# Fitting a nanobody to an HD domain-containing protein

A tryptophan sits in a short loop of the target, an HD domain-containing protein from Actinomycetes, beside a stretch of helical surface. The starting nanobody gathers several side chains around this ring.

Target sequence: MTRVAAQAARYARTVDPRRRDALIAAAWLHDIGYVPALRDTGFHPVDGARYLRARGWPEEVCALVAHHSGARYIAAERGIDEALSDFTFVEDEVTDAVTLADQTSSPTGHTVMDVEDRMRDMLDRHGPDSPHHRAHPKRASYFRAVRDRVGRRLDADDAGAPNPV

Starting nanobody: EVQLVESGGGQVETGGSLRLSCQASGSTFDEILHAWFRQRPGKEREFVATIFDHTGFITYGSSVKGRFTISRDNAKSTVYLQMNSLKPEDTAVYYCYALHLLPDSWGQGTQVTVSS

In silico complex, binder last:
């Protein structure tokens, strides 16, 4: 469970300091909707976000959980866009960081994977008629764009902040 | 099950300080996170601060960042909220919260009143 949070901490320097707390909270909480007691729609990004909102968590955290890892592409294929639309989507540095943290962590949370390997593993785990397979062309394009954006932000930060190690 | 008991609330003047305590009982004090929430008069409950139990990572709500500090003492099974530079808008019932794998746990709340 901590690998996604560790990856998010790694990407935190690509995010406005005022938003880093939301990033880390979302990384810890992104999959809470898989817990059976929280099941509502059966779509964990929405179920988790609804639970957190009902408890008074900041809306930014709820929205990051709802939209993590290109959830909107899966929702479109499952026909549940309306449920997800209750949470505002903003494509920015924080959503990028949460998404890449998730997409560079193995499904079990034990290892780091590059985005291409992680997508391949996801396709192997889901059947060819699954919403994940149907969403893959658009979702993969999105993940690659996220990787490129976060990578450029990391490079820019490295150039401005010498590392004496 | 897990019971959370808040204490340390009371009345204080603007600019003053209070320290809230939350003592946990009925479990190992080894949750995913502990947090403070508050409910201001006529408002919905809102997030104040959290501490993630295993890493000690901390986040704050924007309206309290820089003024409030969350901490924990494992030996006493206690989470604290140090509230400095208090303002009238901090007047609320403050709730302790613990997220285990589920269900989550809430304290009964402690009133904080900040006079003008």
């Amino acid at each position: 469970m901590t690998r996604v949070a560790a990856q998010a901490a790694r990407y935190a320097r690509t995010v406005d300091p005022r938003r880093r707390d939301a990033l880390i909270a979302a990384a810890w909480l992104h999959d809470i909707g898989y817990v059976p007691a929280l099941r509502d729609t059966g779509f964990h990004p929405v179920d988790g976000a609804r639970y957190l909102r009902a408890r008074g968590w900041p809306e930014e955290v709820c929205a990051l959980v709802a939209h993590h890892s290109g959830a909107r592409y899966i929702a479109a294929e499952r026909g549940i866009d309306e449920a997800l639309s209750d949470f505002t989507f903003v494509e920015d540095e924080v959503t990028d960081a949460v998404t890449l943290a998730d997409q560079t962590s193995s499904p079990t949370g034990h290892t780091v994977m590059d985005v291409e390997d992680r997508m391949r593993d996801m396709l192997d785990r889901h059947g060819p008629d699954s919403p994940h397979h149907r969403a893959h062309p658009k979702r993969a394009s999105y993940f690659r764009a996220v990787r490129d954006r976060v990578g450029r932000r990391l490079d820019a930060d490295d150039a401005g902040a010498p590392n004496p190690v | 099950e897990v019971q959370l008991v808040e204490s340390g609330g009371g009345q204080v003047e603007t600019g003053g300080s209070l320290r809230l305590s939350c003592q946990a009982s009925g479990s190992t004090f080894d949750e995913i996170l502990h947090a403070w929430f508050r409910q201001r008069p006529g408002k919905e409950r809102e997030f104040v601060a959290t501490i993630f139990d295993h890493t000690g990572f901390i986040t704050y709500g924007s309206s309290v960042k820089g003024r409030f500090t969350i901490s924990r003492d494992n030996a006493k099974s206690t989470v604290y909220l140090q509230m400095n530079s208090l303002k009238p808008e901090d007047t609320a019932v403050y709730y302790c919260y613990a997220l285990h794998l589920l269900p989550d746990s809430w304290g009964q709340g402690t009133q904080v009143t900040v006079s003008s």

Residues are numbered sequentially along each chain, without an antibody numbering scheme. Every structure and outcome here is a computational prediction, judged at the interface rather than measured.

The loop tryptophan is target W57, which meets binder L33, F37, F47 and T50. CDR2 lies along target D21, I24 and W28, while CDR3 reaches target I32, L38, Y51 and R55. Mutations always refer to the binder, and the starting design is the first running best.

## The CDR2 face and the CDR3 edge

Round 1 makes F52L/Y97F/L99I. Binder F52 rests on target W28, binder Y97 hydrogen-bonds to target Y51, and binder L99 touches target I32. Here's what the trio is predicted to do: it lowers affinity. No reliable pose emerges. Phenylalanine lacks the hydroxyl for the bond to target Y51, but any of the mutations could be responsible.

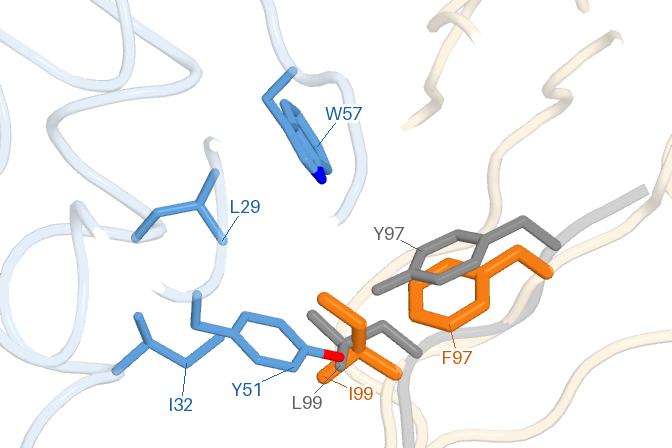
L99I and Y97F near target L29, I32, Y51 and W57, with old side chains gray, new ones orange and target residues blue. The close-ups each come from a single predicted structure, whose polar contacts are dashed; the text follows the consensus of the predictions, so the two can differ.

Round 2 makes H54A/F57T/T59Y. Binder H54 has no lasting contact, F57 lies against target I24, and T59 against target D21. Here the mutations raise predicted binding and are carried forward. Binder A54 meets target W28, T57 still touches target I24, and Y59 spreads across target D21, A22, P58 and V61. Binder F52 also gains target A25. Smaller side chains may let CDR2 settle closer while the tyrosine covers more surface, though their shares cannot be separated.

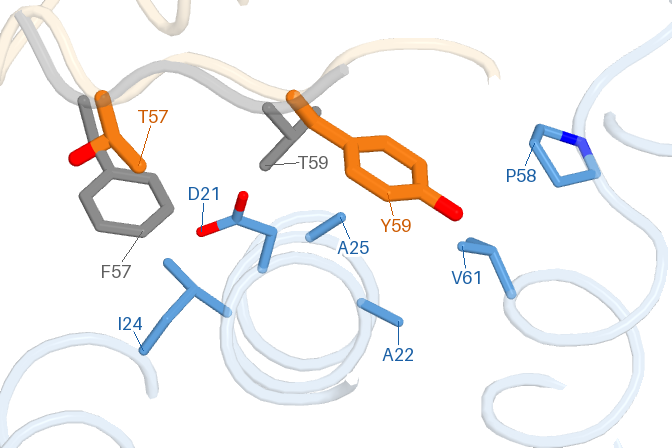
T59Y and F57T beside target D21, A22, I24, A25, P58 and V61.

Round 3 makes F52I/Y59P/L101A. Binder F52 covers target A25, W28 and L29, Y59 holds its new patch, and L101 grazes target V35. With these installed, the binder is predicted to be far inferior. Its placement becomes uncertain. Removing two aromatic rings and constraining the backbone with proline are both plausible costs.

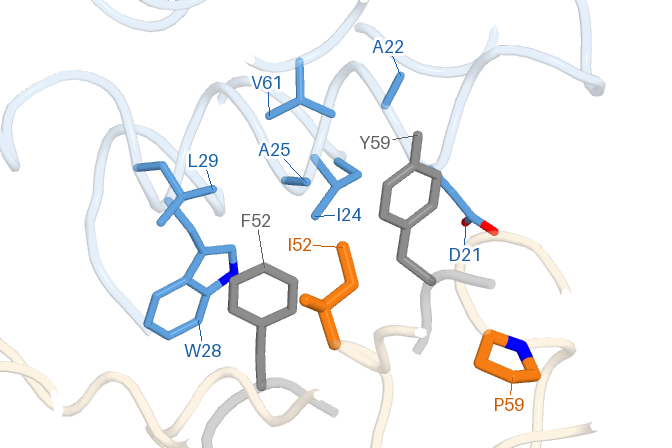
F52I and Y59P with target D21, A22, I24, A25, W28, L29 and V61.

Round 4 makes F52M/L102W. Binder F52 sits as before, and L102 nestles against target V35, A37 and L38. Against the running best, the pair likely loses on binding by a wide margin. There is no dependable pose to inspect. Tryptophan may be too bulky for the leucine's place, or methionine may be a poor substitute for a flat ring.

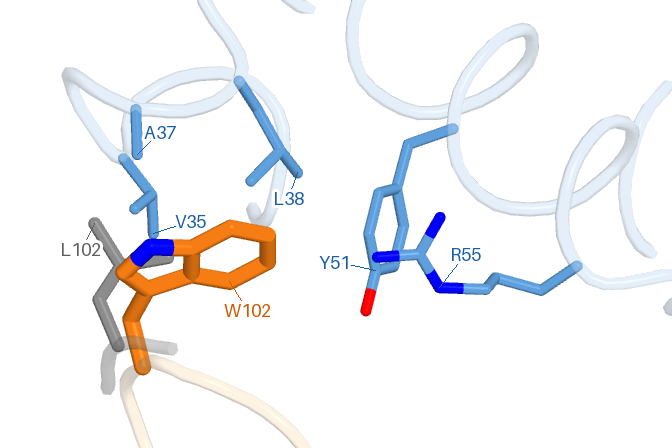
L102W near target V35, A37, L38, Y51 and R55.

## Around target W28

Round 5 makes A54Y, where the binder's alanine touches target W28. Here's what it does in the model: it lowers affinity sharply. The variant finds no convincing position on the target. A methyl group fits this close approach, whereas a tyrosine ring probably crowds it.

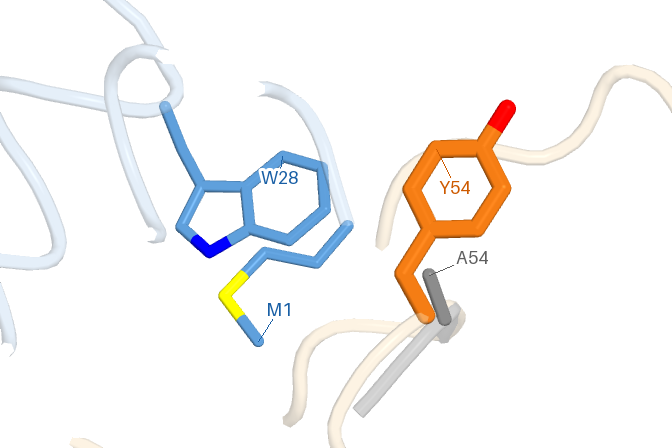
A54Y near target M1 and W28, with the variant laid onto the earlier design's pose.

Round 6 makes F52M/I58T/L101I. Binder F52 spans target A25, W28 and L29, while I58 only brushes target D21 and L101 target V35. Here the set lowers predicted binding. Binder M52 keeps target A25 and W28 but loses L29, and the other two positions stay marginal. That points tentatively to the reduced coverage at position 52.

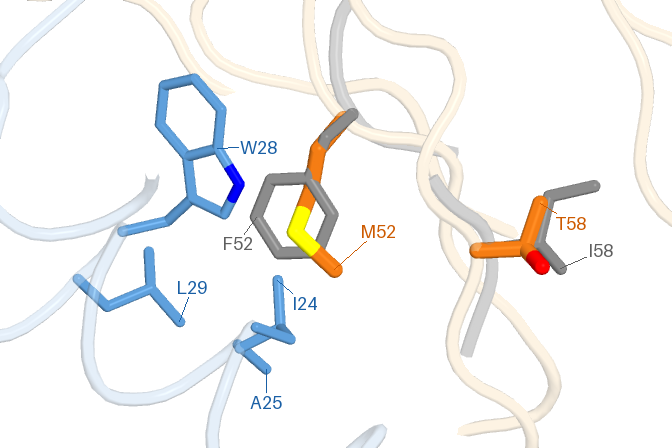
F52M and I58T alongside target I24, A25, W28 and L29.

Round 7 makes I32F in CDR1, where the binder's isoleucine has no consistent partner. With I32F installed, the binder is expected to prove superior, and it becomes the running best. Binder F32 now reaches target M1. The longer aromatic side chain probably bridges a gap, adding nonpolar contact with the methionine.

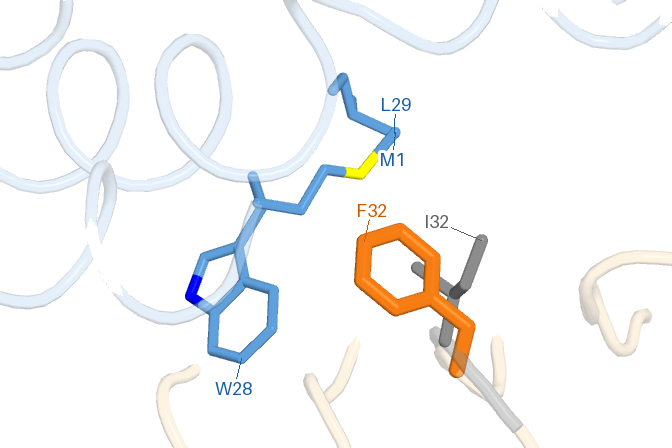
I32F with target M1, W28 and L29.

## The CDR3 leucines and the helix at target D21

Round 8 makes L99I, where the binder's leucine leans on target I32. Against the running best, L99I likely loses on binding. Binder I99 only skims target I32 and Y51. Isoleucine has the same atoms as leucine but branches nearer the backbone, a shape that seems to suit this spot less well.

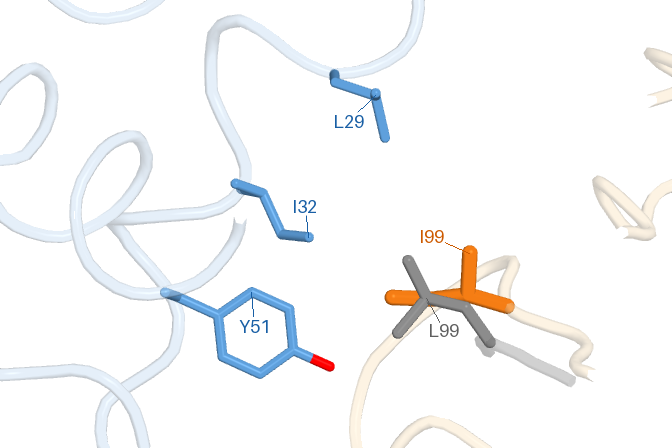
L99I beside target L29, I32 and Y51.

Round 9 makes Y59N/L101V. Binder Y59 now covers target D21, A22, A25, P58 and V61, while L101 has no stable contact. Here's what the pair is computed to do: it lowers affinity greatly. The pose is unresolved. Asparagine may suit this largely nonpolar patch poorly, or valine may disturb CDR3.

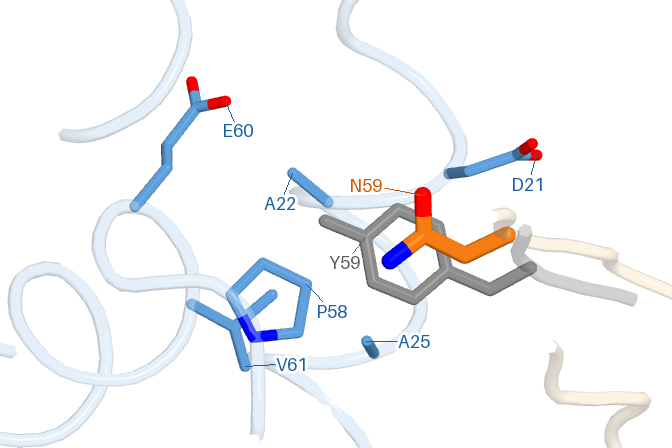
Y59N near target D21, A22, A25, P58, E60 and V61.

Round 10 makes L33D/T57F. Binder L33 lies on target W57, and binder T57 on target I24. Here the pair keeps predicted binding about steady, and the running best stays. The nanobody docks differently, however, with D33 on target T2 and F57 on target A6 and A9. The tie therefore does not show that the original site tolerates a charge beside target W57.

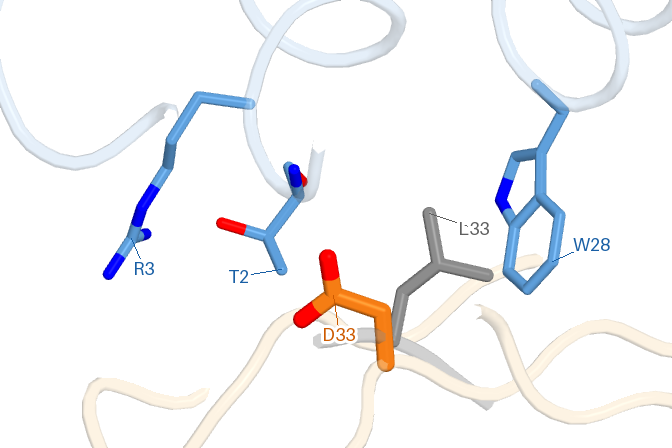
L33D with target T2, R3 and W28, with the old binder laid onto the new pose.

Round 11 makes D53N/Y59T. Binder D53 has no regular contact, and Y59 holds its broad patch. With both installed, the binder is predicted to be far superior, and both are carried forward. Binder N53 still has no steady partner, while T59 touches target D21 and I24. Binder T57 moves from target I24 to W28, F52 regains target L29, and the backbone of binder Y60 hydrogen-bonds to target D21. The compact threonine may let this strand sit closer, and removing the charge at 53 may help too. Neither is tested alone.

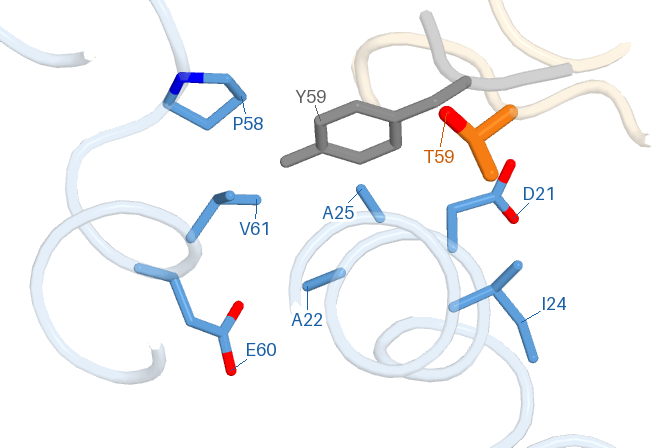
Y59T among target D21, A22, I24, A25, P58, E60 and V61.

## The loops at the rim

Round 12 makes L99I in this new background, where the binder's leucine only lightly touches target I32 and Y51. Against the running best, it likely loses heavily on binding. No trustworthy pose results. Such faint contacts hardly explain the loss, so the leucine may also help shape CDR3.

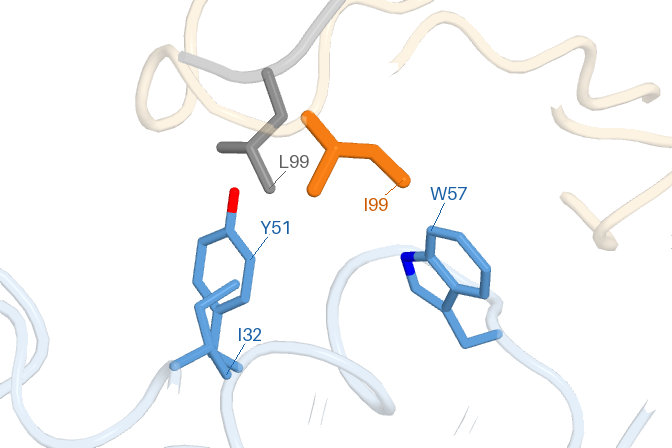
L99I near target I32, Y51 and W57, with the variant laid onto the earlier design's pose.

Round 13 makes L101E, at a binder position with no persistent target contact. Here's what it is predicted to do: it lowers affinity steeply. The nanobody can no longer be placed reliably. Contacts do not explain this, although the new charge might alter the loop.

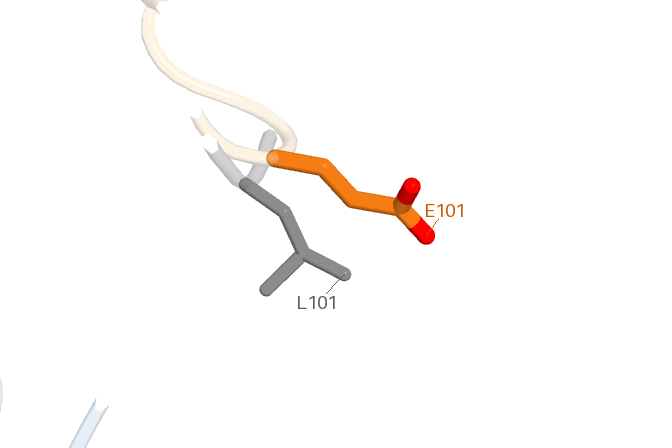
L101E, with no target residue close enough to be drawn.

Round 14 makes N53I/T55R/L101E. Binder T55 rests on target W28, while N53 and L101 lack steady partners. Here the trio greatly lowers predicted binding. The docking is again uncertain. L101E does similar harm alone, so little can be inferred about the other two.

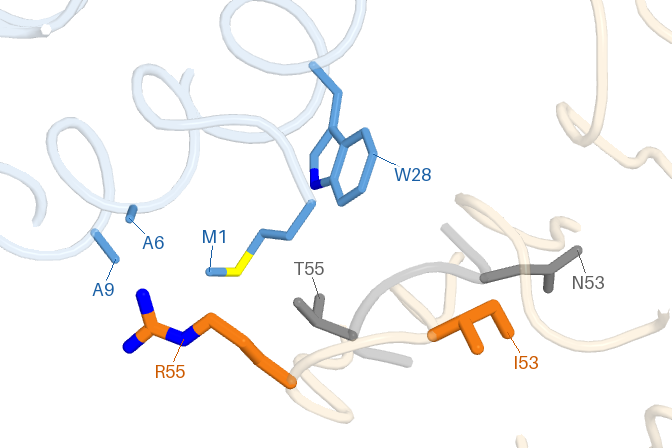
T55R and N53I near target M1, A6, A9 and W28.

Round 15 makes T55R/L99I. Binder T55 touches target W28, and L99 grazes target I32 and Y51. With the pair installed, the binder is expected to prove far inferior. No clear pose forms. L99I alone could account for this, leaving the arginine's effect unknown.

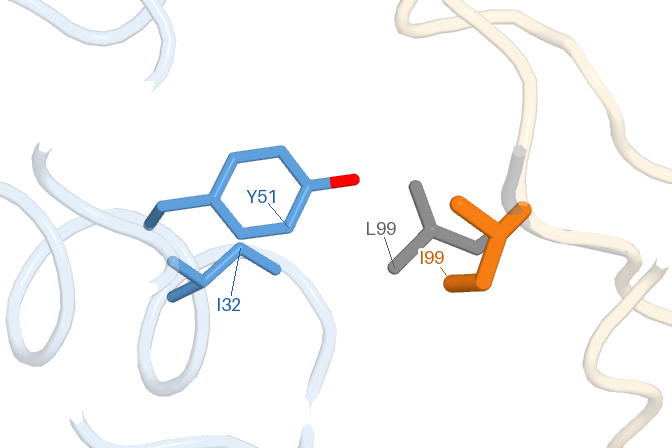
L99I near target I32 and Y51, with the variant laid onto the earlier design's pose.

## What this target wants

The best design overall comes from round 11. It carries I32F/D53N/H54A/F57T, with position 59 back at its original threonine. Its interface is confidently modelled, and its predicted binding is far better than the starting design's.

Final nanobody: EVQLVESGGGQVETGGSLRLSCQASGSTFDEFLHAWFRQRPGKEREFVATIFNATGTITYGSSVKGRFTISRDNAKSTVYLQMNSLKPEDTAVYYCYALHLLPDSWGQGTQVTVSS

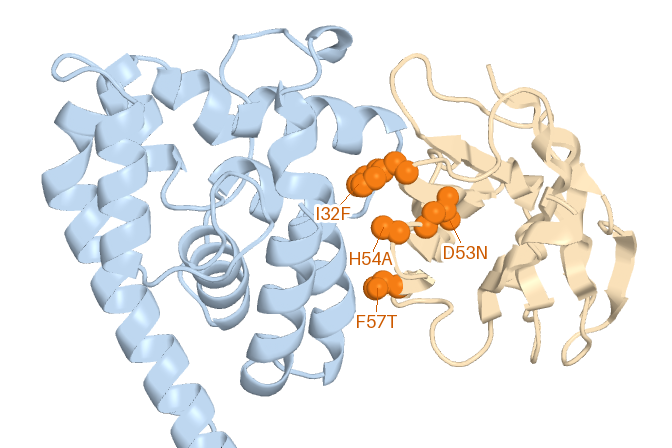
The whole final complex, with the target pale blue, the binder pale orange and side chains that differ from the start as orange spheres.

The predictions favor surrounding both target tryptophans. Binder L33, F37, F47 and T50 enclose target W57, and F47 makes a backbone hydrogen bond with target G56. Target W28 takes aromatic rings from binder F32 and F52, together with small side chains at binder 54, 55 and 57.

Polar contacts flank this core. Target D21 forms a salt bridge with binder K65 and a hydrogen bond with the Y60 backbone, next to a compact T59. Target Y51 hydrogen-bonds to binder Y97 and D104. Target R55 pairs with binder D104 and lies against W106, while binder R45 bonds to the backbone of target A54 and R55.

The predictions also favor keeping the binder's leucines at 99, 101 and 102 and a neutral asparagine at 53, though the evidence at 53 and 102 comes only from combined mutations. They argue most directly against tyrosine at binder 54, isoleucine at 99 and glutamate at 101. Replacing binder F52 also looks risky, since every variant that does so fares worse, albeit always alongside other mutations.